Side-chain swaps in a minibinder for a peptidase C39 domain-containing protein

The target was a peptidase C39 domain-containing protein from Oxalobacteraceae.

Target sequence: MWRICLTLLCTLPSAWCAAERPVRSLLEARQEGMIVQQWDNSCAAAALATILTYYKGMTVSEEQVARGMLRRTDPLRVRSRGGFSFLDMKRHVGQLGFDSDGYSGMALEDLAVKTPMIVPLNVRGYNHFVVVRHVGDNKVDIGDPSFGNYAMKRAEFAAKWRGIGFEVGRRREMHE

Starting binder: MEELFAEILDEFFATFDELEDQWLAAENGPEPSPERVKELERMMDTFNAMEDALLPVVQEYLEMMEELEGGQ

Predicted structure:
Amino acid sequence: MWRICLTLLCTLPSAWCAAERPVRSLLEARQEGMIVQQWDNSCAAAALATILTYYKGMTVSEEQVARGMLRRTDPLRVRSRGGFSFLDMKRHVGQLGFDSDGYSGMALEDLAVKTPMIVPLNVRGYNHFVVVRHVGDNKVDIGDPSFGNYAMKRAEFAAKWRGIGFEVGRRREMHE
Amino acid sequence: MEELFAEILDEFFATFDELEDQWLAAENGPEPSPERVKELERMMDTFNAMEDALLPVVQEYLEMMEELEGGQ
């Protein structure tokens, strides 16, 4: 009699769990398709790693990109300046076999047709590189190396952005 | 003296940022120029080399002055 009661209790709970969807945390949703920086001065490296990994089909880490740029860039200069430059980014993606283009004087509508784009935002006088993923009618969708994915109102974005951007282009043909 | 070095470095970084903005404009701005792109890249490389030479010297000087002032 004792063993029969224990057997019946073990068979009931499993049926309800069979159709469960995975539940994403708020953090997982904010970081989907965006590489968050692990080093204070590496926002450019995280932004490039995001573009290369999720938009260009080259899986790379932030560390791999930062190391690549540091082959030609003194670490003391990076610390003193507060990060890598557009020149550092252009030369690194060129070494990886990608074309790239820099832009100035862009309006939001110019940016809208060129996403994904790495842009500098002014954060308390500091240039902070982010990935603009999409420009909508009311909001700009941003992948931020510091905070992950979020949306910013167009007016707030325009106040922080000076019309400058960096586009990772096509991979140069390496076959033949 | 620390304030003077900070001001000098700020001018260097601001100058490099201006060169970089002109470099982006020369590539795909209102008046694109491939020759100007190359010239601006050489100037940016020169500024980077000057900064790489300057920064360790400034750091050594500041450390020496801190030791002299705090070496009680």

All structures and outcomes here were computed, so the rankings reflect predictions and not measured affinities.

The first mutant combined p.Glu27Lys in binder helix 1 with p.Glu51Lys and p.Leu55Glu in helix 2, and ranked far worse than the starting baseline. It had no reliable pose. Originally, Glu27 and Glu51 had formed salt bridges with the target's Lys90 and Arg81, while Leu55 lay against its Leu76, Arg77 and Ser80. Charge repulsion or lost hydrophobic packing could have been responsible, but the swaps were not separated.

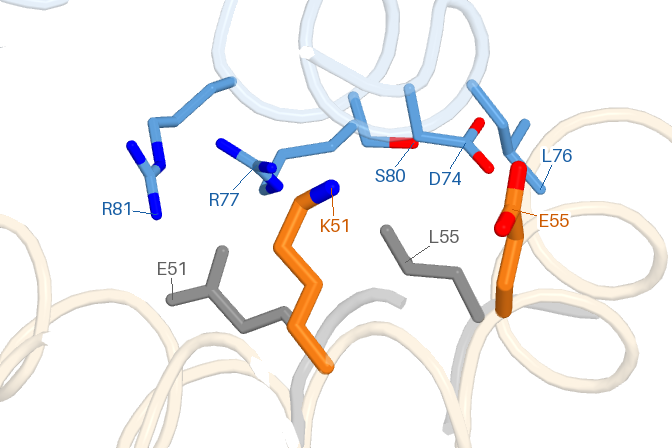
p.Leu55Glu and p.Glu51Lys overlaid on the earlier pose near target Leu76, Arg77, Ser80 and Arg81, with old side chains gray, new ones orange and target residues blue. The close-ups each come from a single predicted structure, whose polar contacts are dashed; only those that persist from model to model count as bonds in the text.

In helix 2, p.Met44Phe was predicted to bind far more weakly. Methionine had rested on the target's Leu87, and the mutant could not be placed with confidence. A rigid ring probably did not fit where the flexible chain had.

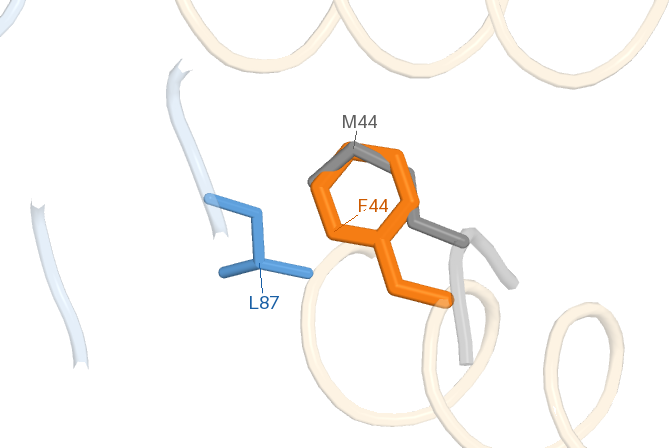
p.Met44Phe beside target Leu87.

The helix 1 swap p.Phe16Gln ranked about level with the baseline. Phenylalanine had touched the target's Arg81 and Ser85, whereas glutamine reached only Arg81. A few polar contacts elsewhere also disappeared, yet the ring seemed dispensable.

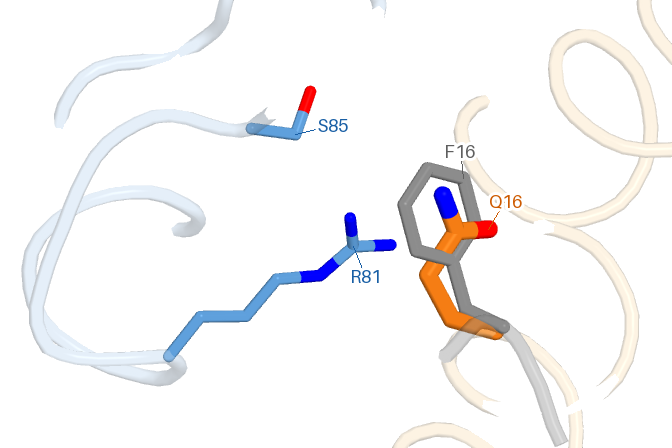
p.Phe16Gln with target Arg81 and Ser85.

With p.Phe13Asn, also in helix 1, the design was predicted to bind far more tightly and became the baseline. Phenylalanine had simply leaned on the target's Ser80 and Arg81. Asparagine stayed against Arg81 and hydrogen-bonded to both residues, including the Ser80 backbone, while binder Glu51 gained a bond to Ser80. A small amide apparently suited this polar helix surface better than a ring.

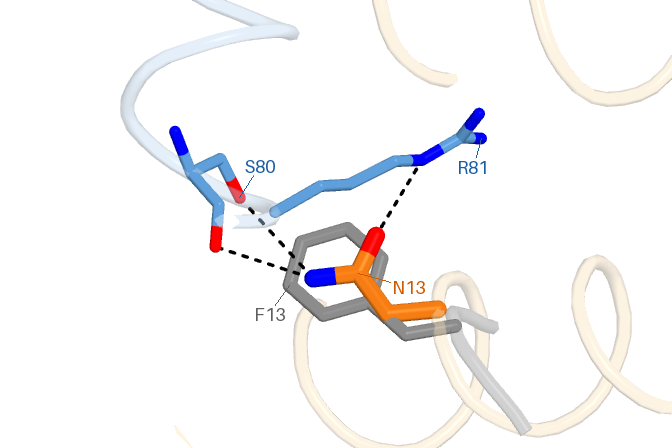
p.Phe13Asn with target Ser80 and Arg81.

Near the end of helix 1, p.Glu27Gln ranked higher and was carried forward. Glutamate had paired with the target's Lys90 but also sat close to its negative Asp101. Glutamine gave up the salt bridge, kept a hydrogen bond to the target's Gly102 backbone and settled against that residue. Relief from repulsion may have outweighed the lost charge pair.

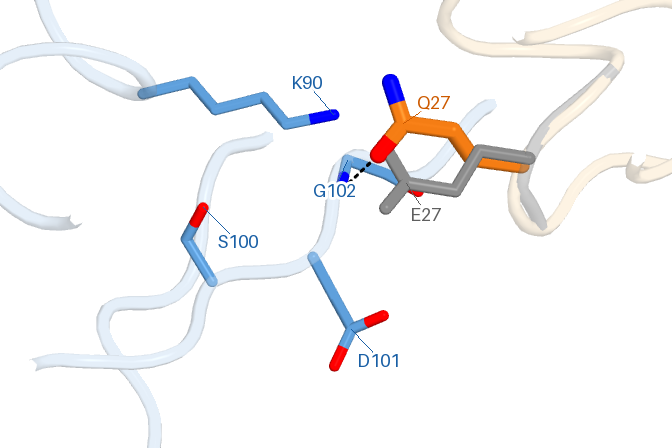
p.Glu27Gln among target Lys90, Asp101 and Gly102.

The helix 1 swap p.Asp21Tyr was expected neither to help nor to hurt. A salt bridge to the target's Arg162 gave way to packing against its Ser104 and Ile164, perhaps an even trade.

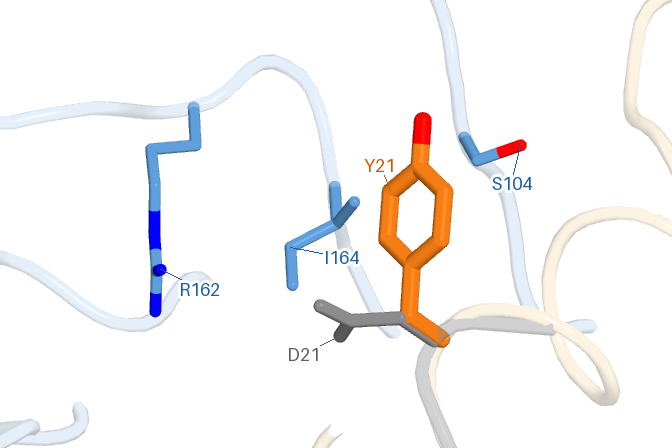
p.Asp21Tyr with target Ser104, Arg162 and Ile164.

A mutant carrying p.Asn13Gln and p.Asp21Glu in helix 1, plus p.Asn28Tyr in the following loop, ranked lower. Glu21 preserved the bridge to the target's Arg162, but the longer Gln13 lost the hydrogen bonds to its Ser80 and Arg81. Tyr28 still touched target Tyr103, without asparagine's bonds to Asp101 and the Gly102 backbone. Lost hydrogen bonding at either site could have explained the decline.

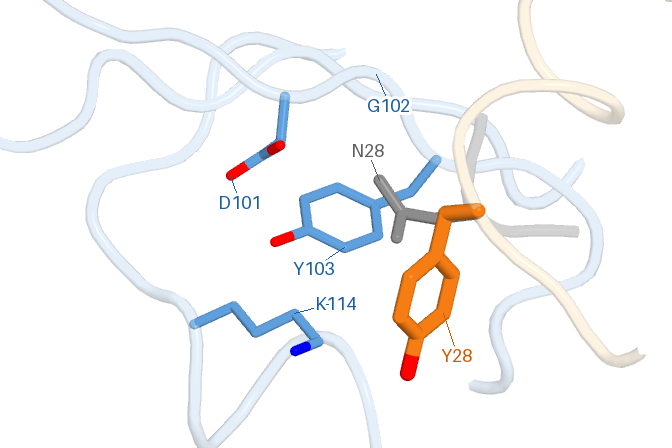
p.Asn28Tyr near target Asp101, Gly102 and Tyr103.

In helix 2, p.Glu51Gln left the ranking essentially unchanged and was not adopted. Glutamine stayed against the target's Arg77, replaced the Arg81 salt bridge with a hydrogen bond and no longer bonded to Ser80. Binder Asn13 also lost its bonds to the Ser80 and Arg81 side chains. A negative charge seemed unnecessary at position 51.

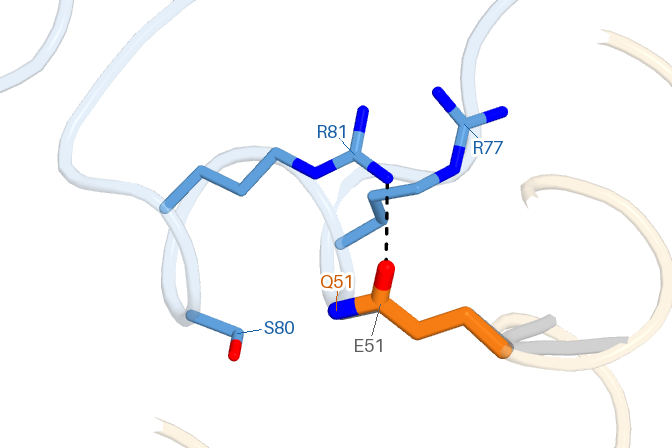
p.Glu51Gln with target Arg77, Ser80 and Arg81.

The helix 1 mutant p.Trp23Asn was expected to be a far weaker binder. Tryptophan had covered the target's Phe86, Leu87 and Lys90, and without it no dependable pose emerged. A small polar side chain presumably could not replace that broad hydrophobic contact.

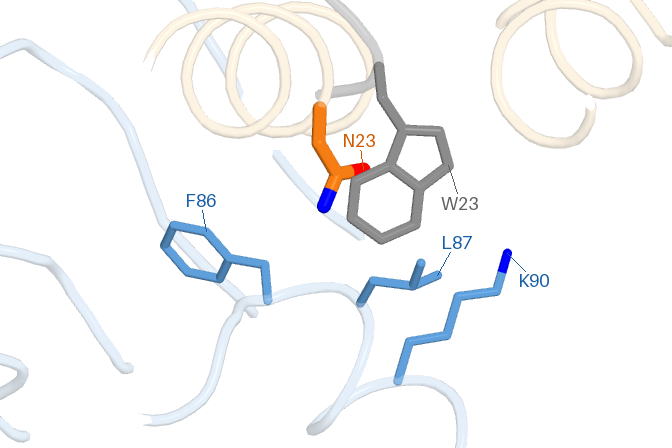
p.Trp23Asn overlaid on the earlier pose beside target Phe86, Leu87 and Lys90.

The swap p.Asp52Phe, in helix 2, ranked far lower. Aspartate had formed a salt bridge with the target's Arg77 despite lying near its Asp74, and phenylalanine touched only Asp74. Removing a like charge apparently did not compensate for losing Arg77, possibly because a ring was a poor partner for this charged patch.

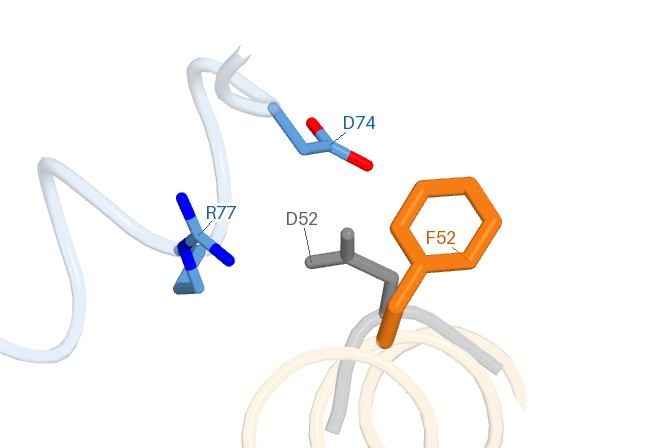
p.Asp52Phe with target Asp74 and Arg77.

Reversing a helix 2 charge with p.Glu41Arg was expected to hurt. Glutamate had formed salt bridges with the target's Lys90 and Arg91. Arginine retained the packing on target Leu87 but brought positive charge near Arg91, probably turning attraction into repulsion.

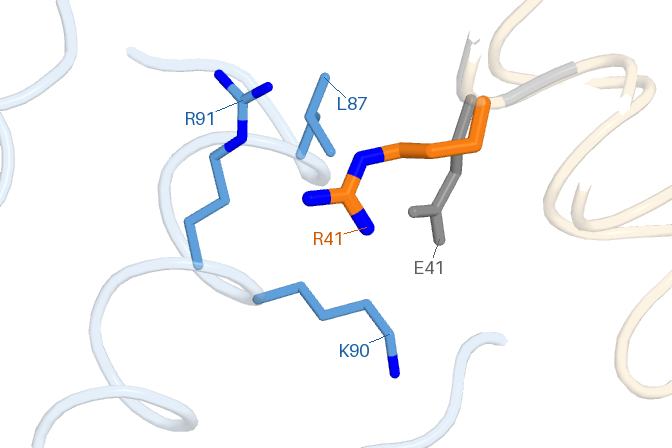
p.Glu41Arg with target Leu87, Lys90 and Arg91.

Back in helix 1, p.Phe16Tyr ranked much like the baseline. Tyrosine kept the contacts with the target's Arg81 and Ser85 and added a hydrogen bond to Ser85, while binder Glu20 lost its bond to the target's Leu87 backbone. As with glutamine, the position appeared tolerant.

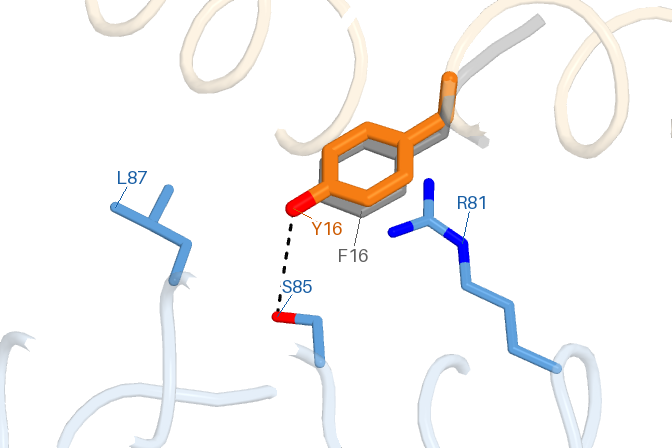
p.Phe16Tyr with target Arg81, Ser85 and Leu87.

Together, the helix 2 swaps p.Phe47Val, p.Glu51Gln and p.Leu54Phe were expected to give a stronger binder, and this became the baseline. Gln51 lay against the target's Arg77 and hydrogen-bonded to its Ser80 and Arg81, with no salt bridge. Positions 47 and 54 had lacked stable target contacts, and afterward Val47 only grazed Arg81 while Phe54 still had none. Since p.Glu51Gln alone had been neutral, at least one of the other swaps probably contributed, but the contacts did not show how.

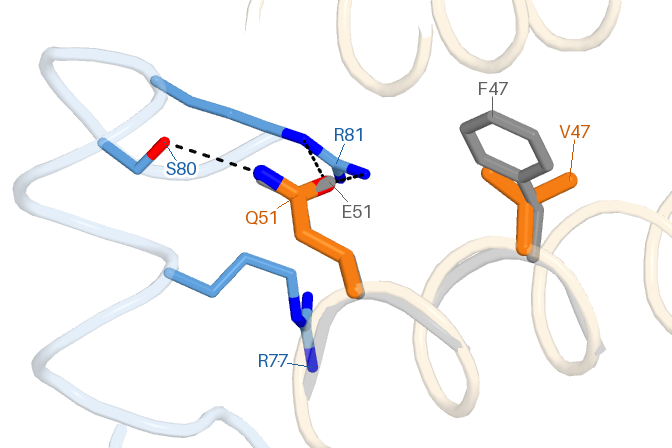
p.Glu51Gln and p.Phe47Val near target Arg77, Ser80 and Arg81.

The helix 1 swap p.Gln27Tyr was predicted to bind more weakly. Tyrosine lay against the target's Lys90 and Asp101, giving up glutamine's packing and backbone hydrogen bond at Gly102. Being uncharged was apparently not enough here, and the link to Gly102 probably mattered too.

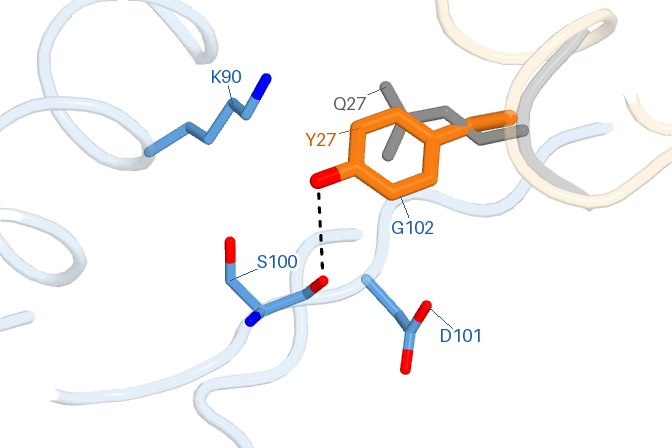
p.Gln27Tyr among target Lys90, Asp101 and Gly102.

Nearby in helix 1, p.Ala25Glu made no appreciable difference to the ranking. Both side chains merely brushed the target's Ser104, so the added charge probably had little to act on.

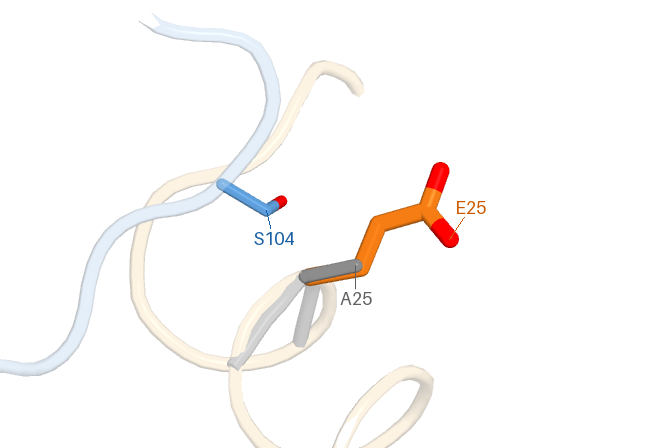
p.Ala25Glu beside target Ser104.

Combining p.Asp21Ser in helix 1 with p.Asn48His and p.Leu55Ala in helix 2 ranked far worse. Ser21 lost the bridge to the target's Arg162 and, unlike tyrosine, offered no packing in exchange. His48 hydrogen-bonded to target Arg77 instead of Arg81 and touched Leu87. Ala55 contacted target Asp74 and Leu76, but no longer Arg77 or Ser80. Neighboring contacts shifted as well, and no single swap could be blamed.

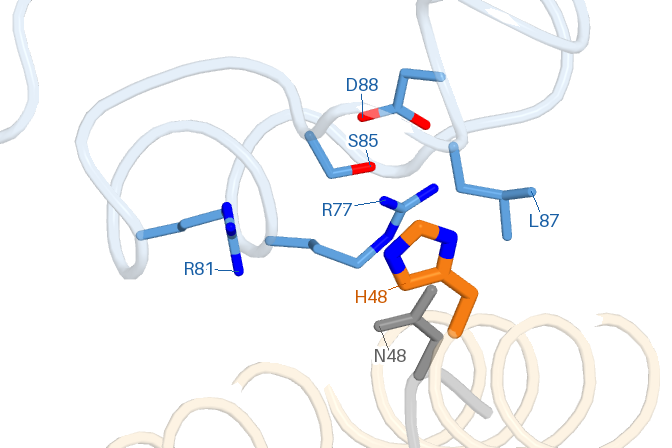
p.Asn48His near target Arg77, Arg81 and Leu87.

The best design overall carried p.Phe13Asn, p.Glu27Gln, p.Phe47Val, p.Glu51Gln and p.Leu54Phe. It ranked far better than the start, and its interface was predicted with confidence.

Final binder: MEELFAEILDEFNATFDELEDQWLAAQNGPEPSPERVKELERMMDTVNAMQDAFLPVVQEYLEMMEELEGGQ

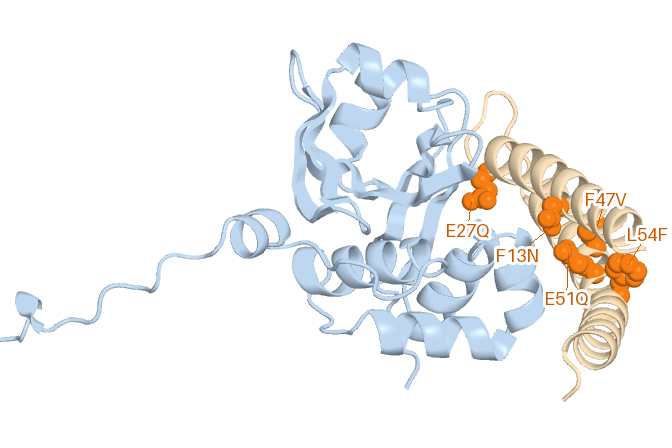
The final complex, with the target pale blue, the binder pale orange and side chains that differ from the start as orange spheres.

The predictions favored hydrophobic cover for the target's Phe86 and Leu87, with a large ring at binder position 23 and flexible methionine at 44. They favored acids at 41, facing target Lys90 and Arg91, and at 52, facing Arg77. Neutral amides were preferred at 13, where asparagine reached the target's Ser80 backbone, and at 27, where glutamine reached the Gly102 backbone.

Binder Glu20, Leu24, Asn28, Asp45, Asn48 and Leu55 also formed the modelled interface, but none was changed alone. Val47 and Phe54 were favored only as a set with Gln51, while positions 16, 21, 25 and 51 tolerated the single swaps tried. The predictions argued against rings at 13, 27, 44 and 52, a small polar residue at 23, negative charge at 27 and positive charge at 41.